# Mutations in a minibinder designed against HxsD

A phenylalanine, the middle one of three in a short stretch of strand, marked the site on the target, the His-Xaa-Ser system protein HxsD from Mucilaginibacter sp. OK283. All structures and binding outcomes were computed, not measured. Mutations refer to the 80-residue binder, and each mutant was compared with the best design up to that point, called the reference.

Target sequence: MNKEEKIYELSGIVLRYLTKKITENLRRLYMDVDFQENNIILTAYFETEPSCIELDLLDDIVTNSMVAIADFSVEARVKLFEDFRYDEKHDDLIFAFFDETEYDYDL

Starting binder: MDLAELFNGLLEVVDELLRRPDIFYMNIEGGKESGPTIVTLFIRKSDGDEVEVEIEVDDDESVDDAVDEFRDEVEEVLNS

## 1. L3I+G31E

Binder Leu3 lay in helix 1 and Gly31 in strand 1; their contacts were unknown because the starting design could not be placed reliably. In silico, the mutant's affinity improved, and it became the reference. Ile3 rested against target Phe97, and Glu31 against target Phe98, despite the like charge of nearby Glu100. Covering these rings may have anchored the binder, although neither mutation was tested alone.

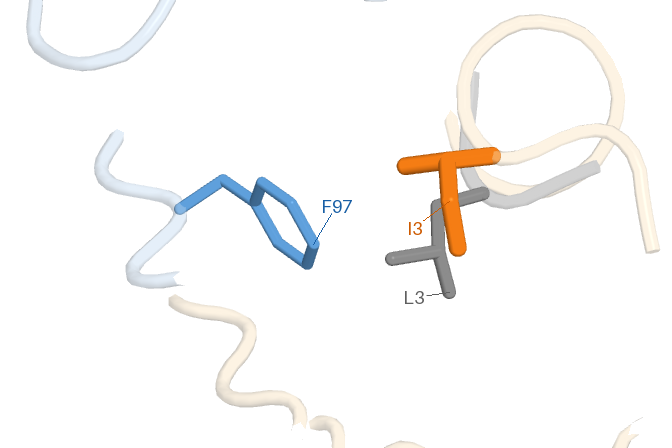
L3I with target Phe97, showing the old side chain in gray, the new in orange and the target in blue. Only one of the repeated predictions is pictured each time, with dashes for its possible hydrogen bonds; some don't hold up in repeat predictions, and the text doesn't count them.

## 2. M26L+E29K+K32R+S34A

In strand 1, Met26 grazed target Leu15, Glu29 met target Ala96, and Lys32 lay along target Phe97 to Glu100; loop residue Ser34 had no lasting partner. Predicted affinity diminished versus the reference. Leu26 and Lys29 gained packing, and Arg32 formed a salt bridge with target Glu47. However, backbone hydrogen bonds to target Ala96 and Glu100 disappeared, suggesting that strand pairing outweighed the new contacts.

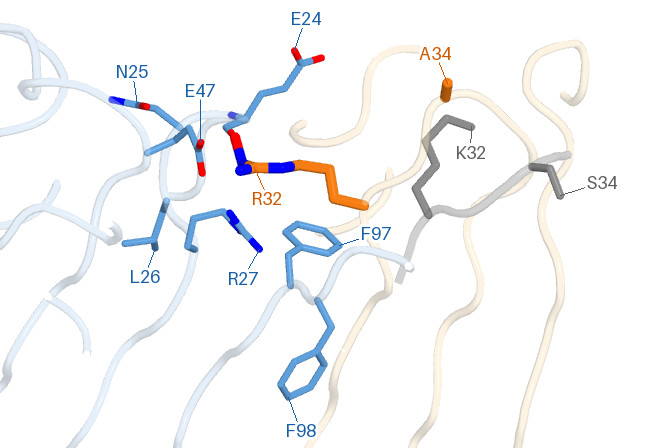
K32R and S34A with target Glu24, Arg27, Glu47, Phe97 and Phe98, the old binder superposed on the new pose.

## 3. I3V+N8D+F24D+G30L

Ile3 contacted target Phe97, and Asn8, also in helix 1, hydrogen-bonded to the target backbone from Lys20 to Ile22. In strand 1, Phe24 met target Glu5 and Tyr8, while Gly30 paired with target Ala96 and Phe98. With these substitutions the design was predicted to bind far more weakly, and no reliable complex emerged. Possibly Asp8 failed to replace the amide's hydrogen-bond donor, Asp24 repelled target Glu5, or Leu30 crowded the paired strands.

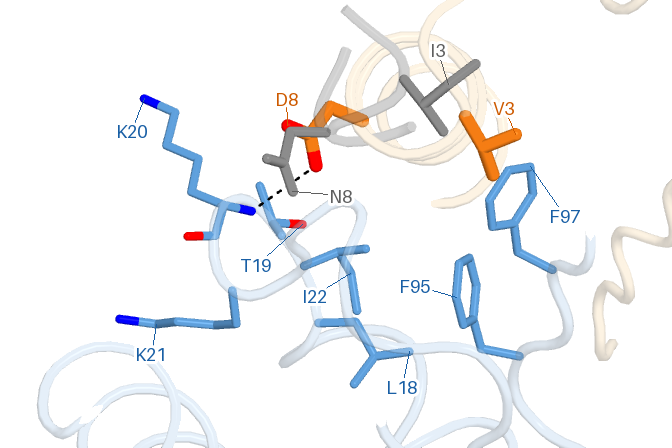
N8D and I3V with target Leu18 to Ile22, Phe95 and Phe97.

## 4. I28Y+K32D

Both positions paired strand 1 with the target backbone, Ile28 at target Ala96 and Lys32 at target Phe98 and Glu100. The mutations left the modelled hold far looser, with no dependable placement. Aspartate may have been repelled by target Asp99 and Glu100, while the bulky tyrosine may have disturbed the pairing.

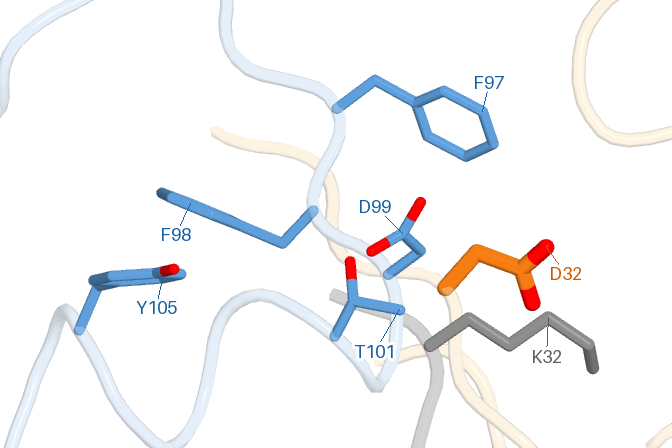
K32D with target Phe97, Phe98, Asp99, Thr101 and Tyr105.

## 5. A4G+D15F+E31A+K32R

In helix 1, Ala4 touched target Thr23 and Asp15 formed a salt bridge with target Arg16; binder Glu31 and Lys32 lined the aromatic target strand. The computed outcome was a loss of binding. Phe15 lay against target Arg16 without complementing its charge, while Gly4, Ala31 and Arg32 only skimmed the target. Lost packing, charge pairing and backbone bonds could all have contributed.

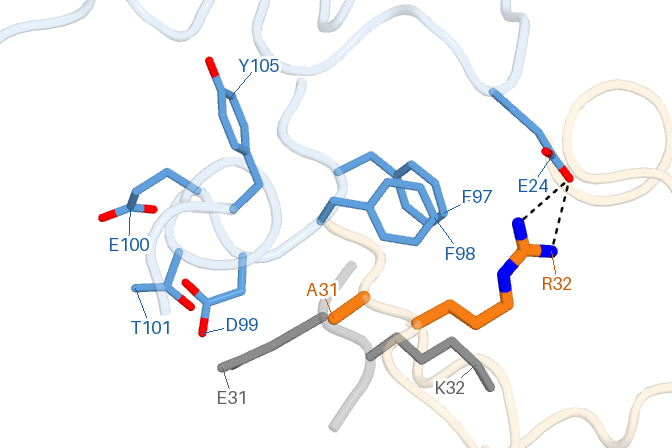
K32R and E31A with target Glu24, Phe97 to Thr101 and Tyr105.

## 6. D2M+I3V+A4V

Near the binder's N-terminus, Asp2 sat close to the similarly charged target Glu24, Ile3 met target Phe97, and Ala4 met target Thr23. According to the prediction, the mutant was worse at holding the target. The like-charge pair was gone and Val4 also reached target Glu24, but target Ile22 lost its hydrogen bond with binder Asn8 and its packing with binder Leu11. The larger residue at position 4 may have displaced the helix.

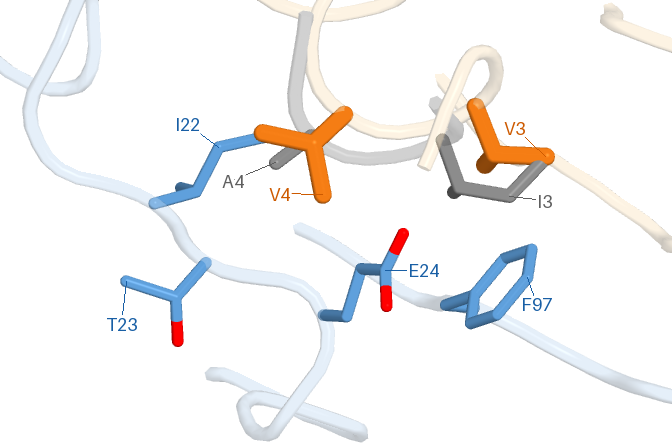
A4V and I3V with target Ile22, Thr23, Glu24 and Phe97.

## 7. A4Y+R19D+I28Y

Ala4 contacted target Thr23, Arg19 in helix 1 approached the equally positive target Arg16, and Ile28 paired with target Ala96. In silico, affinity declined relative to the reference. Tyr4 spread over target Ile22 to Glu24, Asp19 made a backbone hydrogen bond to target Arg16, and Tyr28 met target Phe95. These additions apparently did not offset the lost bond to target Ala96 and the packing surrendered by binder Asn8, Leu18 and Phe24.

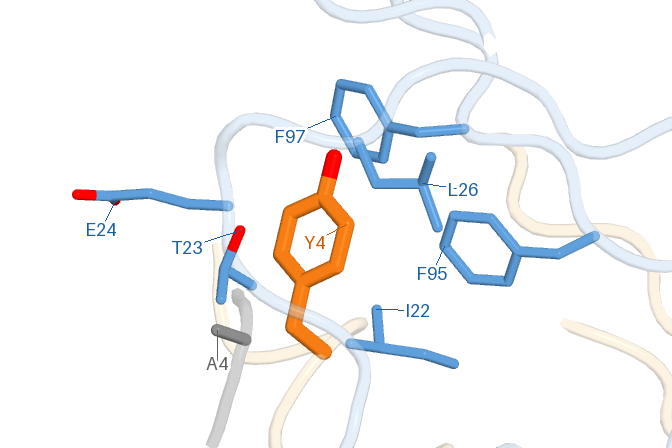
A4Y with target Ile22 to Glu24, Leu26, Phe95 and Phe97.

## 8. I3A+N8Q+D15P+S34E

Ile3 covered target Phe97, Asn8 bonded to the target loop, Asp15 paired with target Arg16, and Ser34 lacked a stable contact. Predicted affinity fell sharply, and the binder could no longer be positioned with confidence. Proline probably distorted helix 1, although the shorter Ala3 and longer Gln8 may also have fitted poorly.

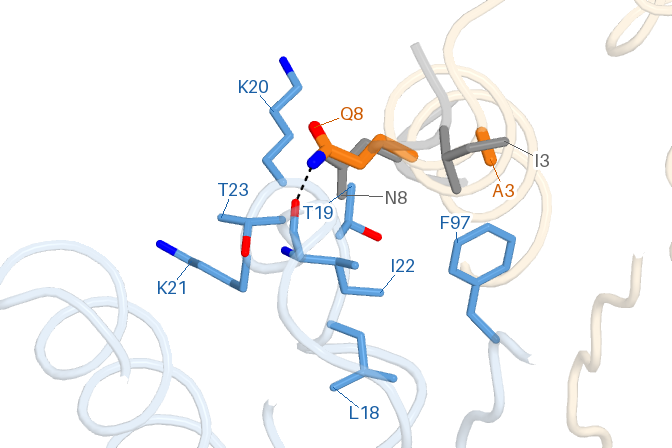
N8Q and I3A with target Leu18 to Thr23 and Phe97.

## 9. D2E+R19K+N27L

Asp2 and Arg19 lay near like charges, target Glu24 and Arg16 respectively. Asn27, in strand 1, bonded to the backbone of target Leu93 and touched target Ile94. The mutant was expected to bind much like the reference, which was kept. Glu2 remained near target Glu24, Lys19 had no persistent partner, and Leu27 leaned on target Leu93 and Ile94. Nonpolar packing, with new backbone bonds to target Glu24, may have compensated for the lost amide.

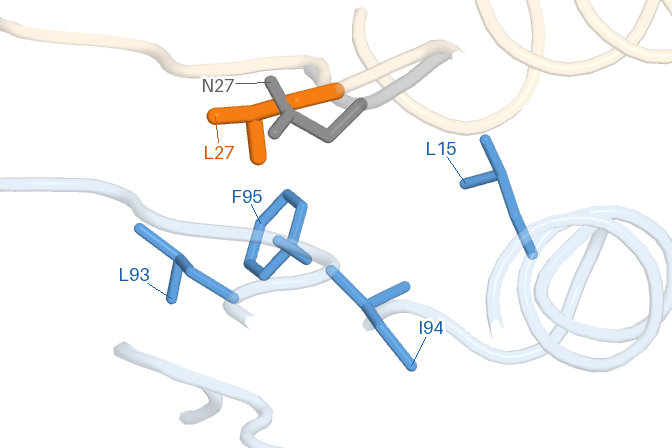
N27L with target Leu15, Leu93, Ile94 and Phe95.

## 10. F24Q+N27R+S34P+P36F

Phe24 met target Glu5 and Tyr8, and Asn27 met target Leu93 and Ile94; Ser34 and the strand 2 residue Pro36 made no lasting contact. These mutations tightened the predicted hold and were carried forward. Gln24 retained target Tyr8, Arg27 lay against target Leu93, and Phe36 stayed off the interface. Pro34 reached target Thr101 and binder Glu33 gained target Glu100, so a longer interface may have helped.

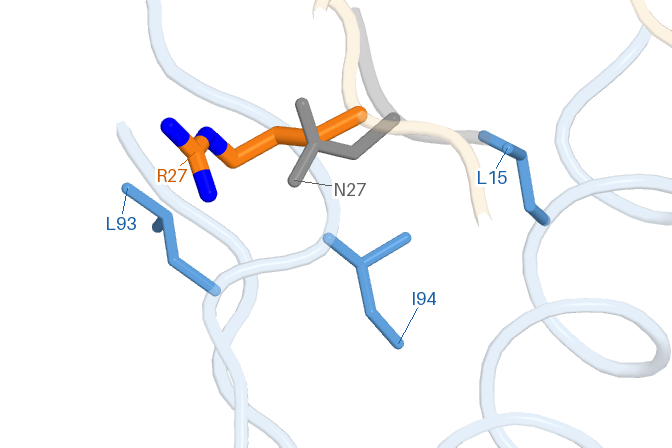
N27R with target Leu15, Leu93 and Ile94.

## 11. A4I+R27K

Ala4 rested on target Thr23, and binder Arg27 on target Leu93. The modelled result was a loss of binding. Ile4 covered more of the target loop, but binder Asn8 and Leu11 lost the same interactions with target Ile22 as in the mutant containing A4V, again suggesting crowding. Lys27 made only glancing contacts, and binder Pro34 left target Thr101.

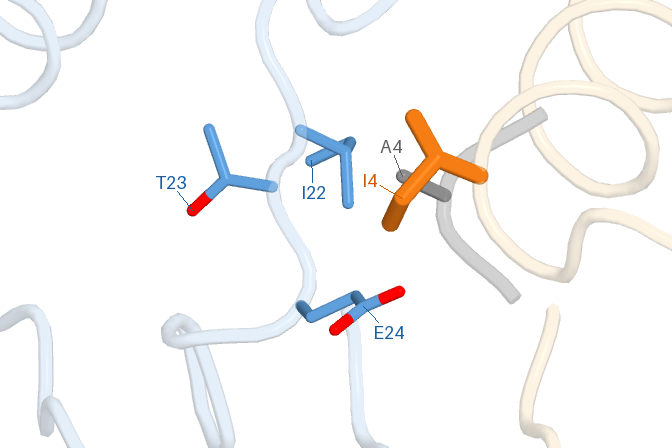
A4I with target Ile22, Thr23 and Glu24.

## 12. L18N+G30L+E31P+R44K

Binder Leu18, in helix 1, covered target Leu15 and Arg16. Gly30 and Glu31 ran along the target strand, and Arg44, in strand 2, touched target Tyr8. The prediction made this mutant far worse at holding the target, with no trustworthy arrangement. Proline lacks a backbone NH and suits strands poorly, and Asn18 removed nonpolar surface. Both mutants containing G30L lost their placement, hinting at little room there, though neither isolated it.

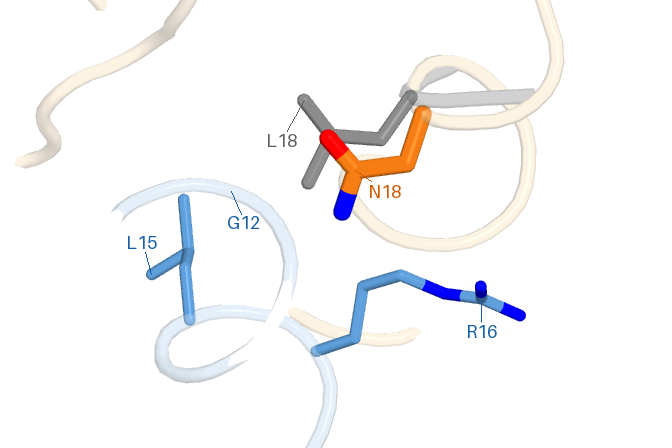
L18N with target Gly12, Leu15 and Arg16, the mutant superposed on the earlier design's pose.

## 13. Y25F+E31Y

Tyr25, in strand 1, nestled against target Tyr8, Ser11 and Asp92, hydrogen-bonding to Asp92 and the backbone of target Leu93; Glu31 met target Phe98. In silico, affinity declined. Phe25 kept only target Tyr8, while Tyr31 contacted target Phe98 and Tyr103. The missing hydroxyl was a plausible cause, although contacts also shifted at binder Glu33 and Pro34.

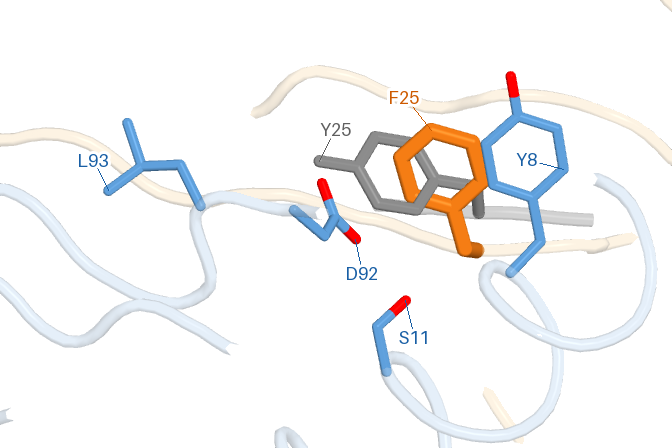
Y25F with target Tyr8, Ser11, Asp92 and Leu93.

## 14. F7L+G9A+V51A

Phe7, in helix 1, lay against target Phe95 and Phe97; Gly9 in that helix and Val51 in strand 3 had no stable target partners. Predicted affinity improved, and the mutant became the reference. Leu7 bridged target Ile22 and Phe95, and binder Ile3 gained target Glu24. Leucine may have fitted better between the target's loop and strand, and Ala9 may have steadied the helix.

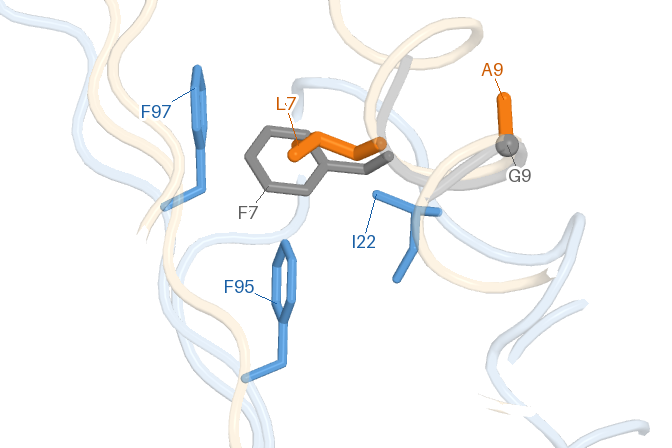
F7L and G9A with target Ile22, Phe95 and Phe97.

## 15. D47N+E69R

Neither Asp47, in a binder loop, nor Glu69, in helix 2, consistently touched the target. With both replaced, the design was predicted to bind about as well as the reference and was not adopted. The new residues also stayed off the interface, probably explaining the tolerance, although binder Glu31 gained packing against target Glu100.

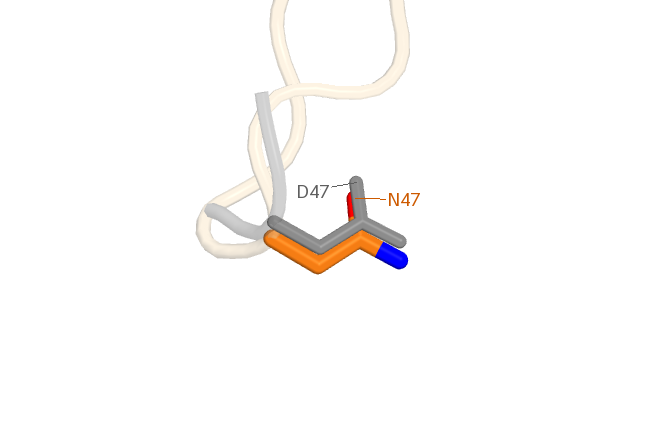
D47N, with no target residue near enough to draw.

## 16. M1P+T37S

Met1, at the binder's N-terminus, and Thr37, in strand 2, lacked persistent target contacts. The computed outcome was a gain in binding, and both mutations were kept. Neither new residue engaged the target. Elsewhere, binder Asn8, Glu29 and Glu31 gained contacts with target Thr19, Phe98 and Glu100 respectively, while binder Leu11, Glu12 and Lys32 lost others. These exchanges did not clearly explain the gain.

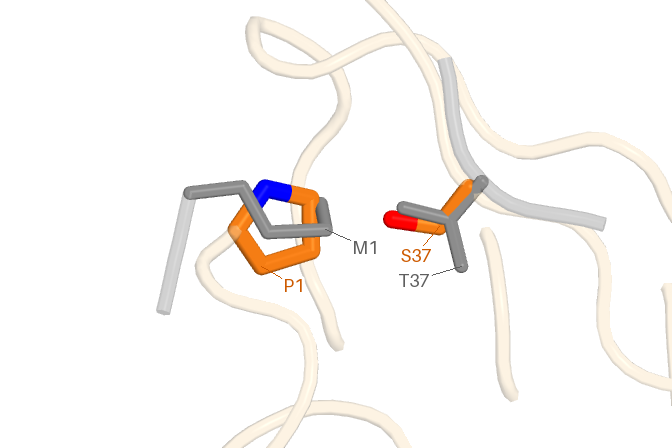
M1P and T37S, with no target residue near enough to draw.

## The final design and what the target favored

The best design overall carried M1P+L3I+F7L+G9A+F24Q+N27R+G31E+S34P+P36F+T37S+V51A. It was predicted to bind far better than the start, through a confidently modelled interface.

Final binder: PDIAELLNALLEVVDELLRRPDIQYMRIEGEKEPGFSIVTLFIRKSDGDEAEVEIEVDDDESVDDAVDEFRDEVEEVLNS

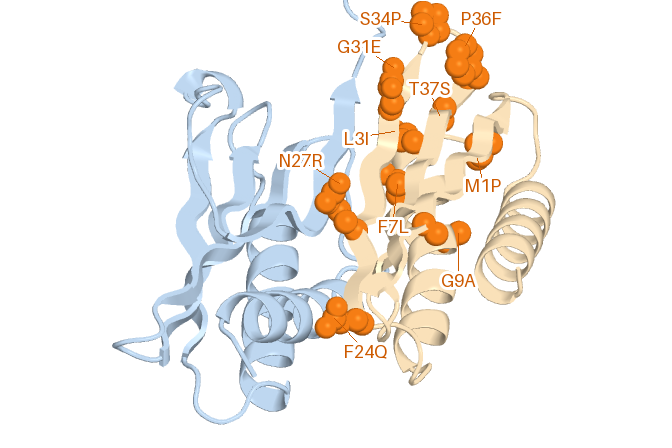
The final complex, with the target in pale blue, the binder in pale orange and side chains differing from the start as orange spheres.

The predictions favored a binder strand whose backbone paired, through Ile28, Gly30 and Lys32, with target Ala96, Phe98 and Glu100. At one end, binder Tyr25 supplied a ring for target Tyr8 and a hydroxyl for target Asp92. At the other, binder Glu31, Glu33 and Pro34 extended the packing toward target Thr101. Position 27 appeared more tolerant, provided its side chain still engaged target Leu93.

In helix 1, they favored aliphatic residues at positions 3, 7 and 11 against the patch formed by target Ile22, Phe95 and Phe97, and at 14 and 18 against target Leu15. The target loop suited a small alanine at binder position 4 and an asparagine amide at 8, while binder Asp15 complemented target Arg16.

Because mutations were always combined, individual liabilities remained inferences. The predictions disfavored mutants with glycine or larger residues in place of Ala4, added bulk at 28 or 30, arginine or aspartate at 32, no hydroxyl at 25, or proline within the contacting helix or strand. Extra side-chain contacts generally did not compensate for losing hydrogen bonds to the target backbone.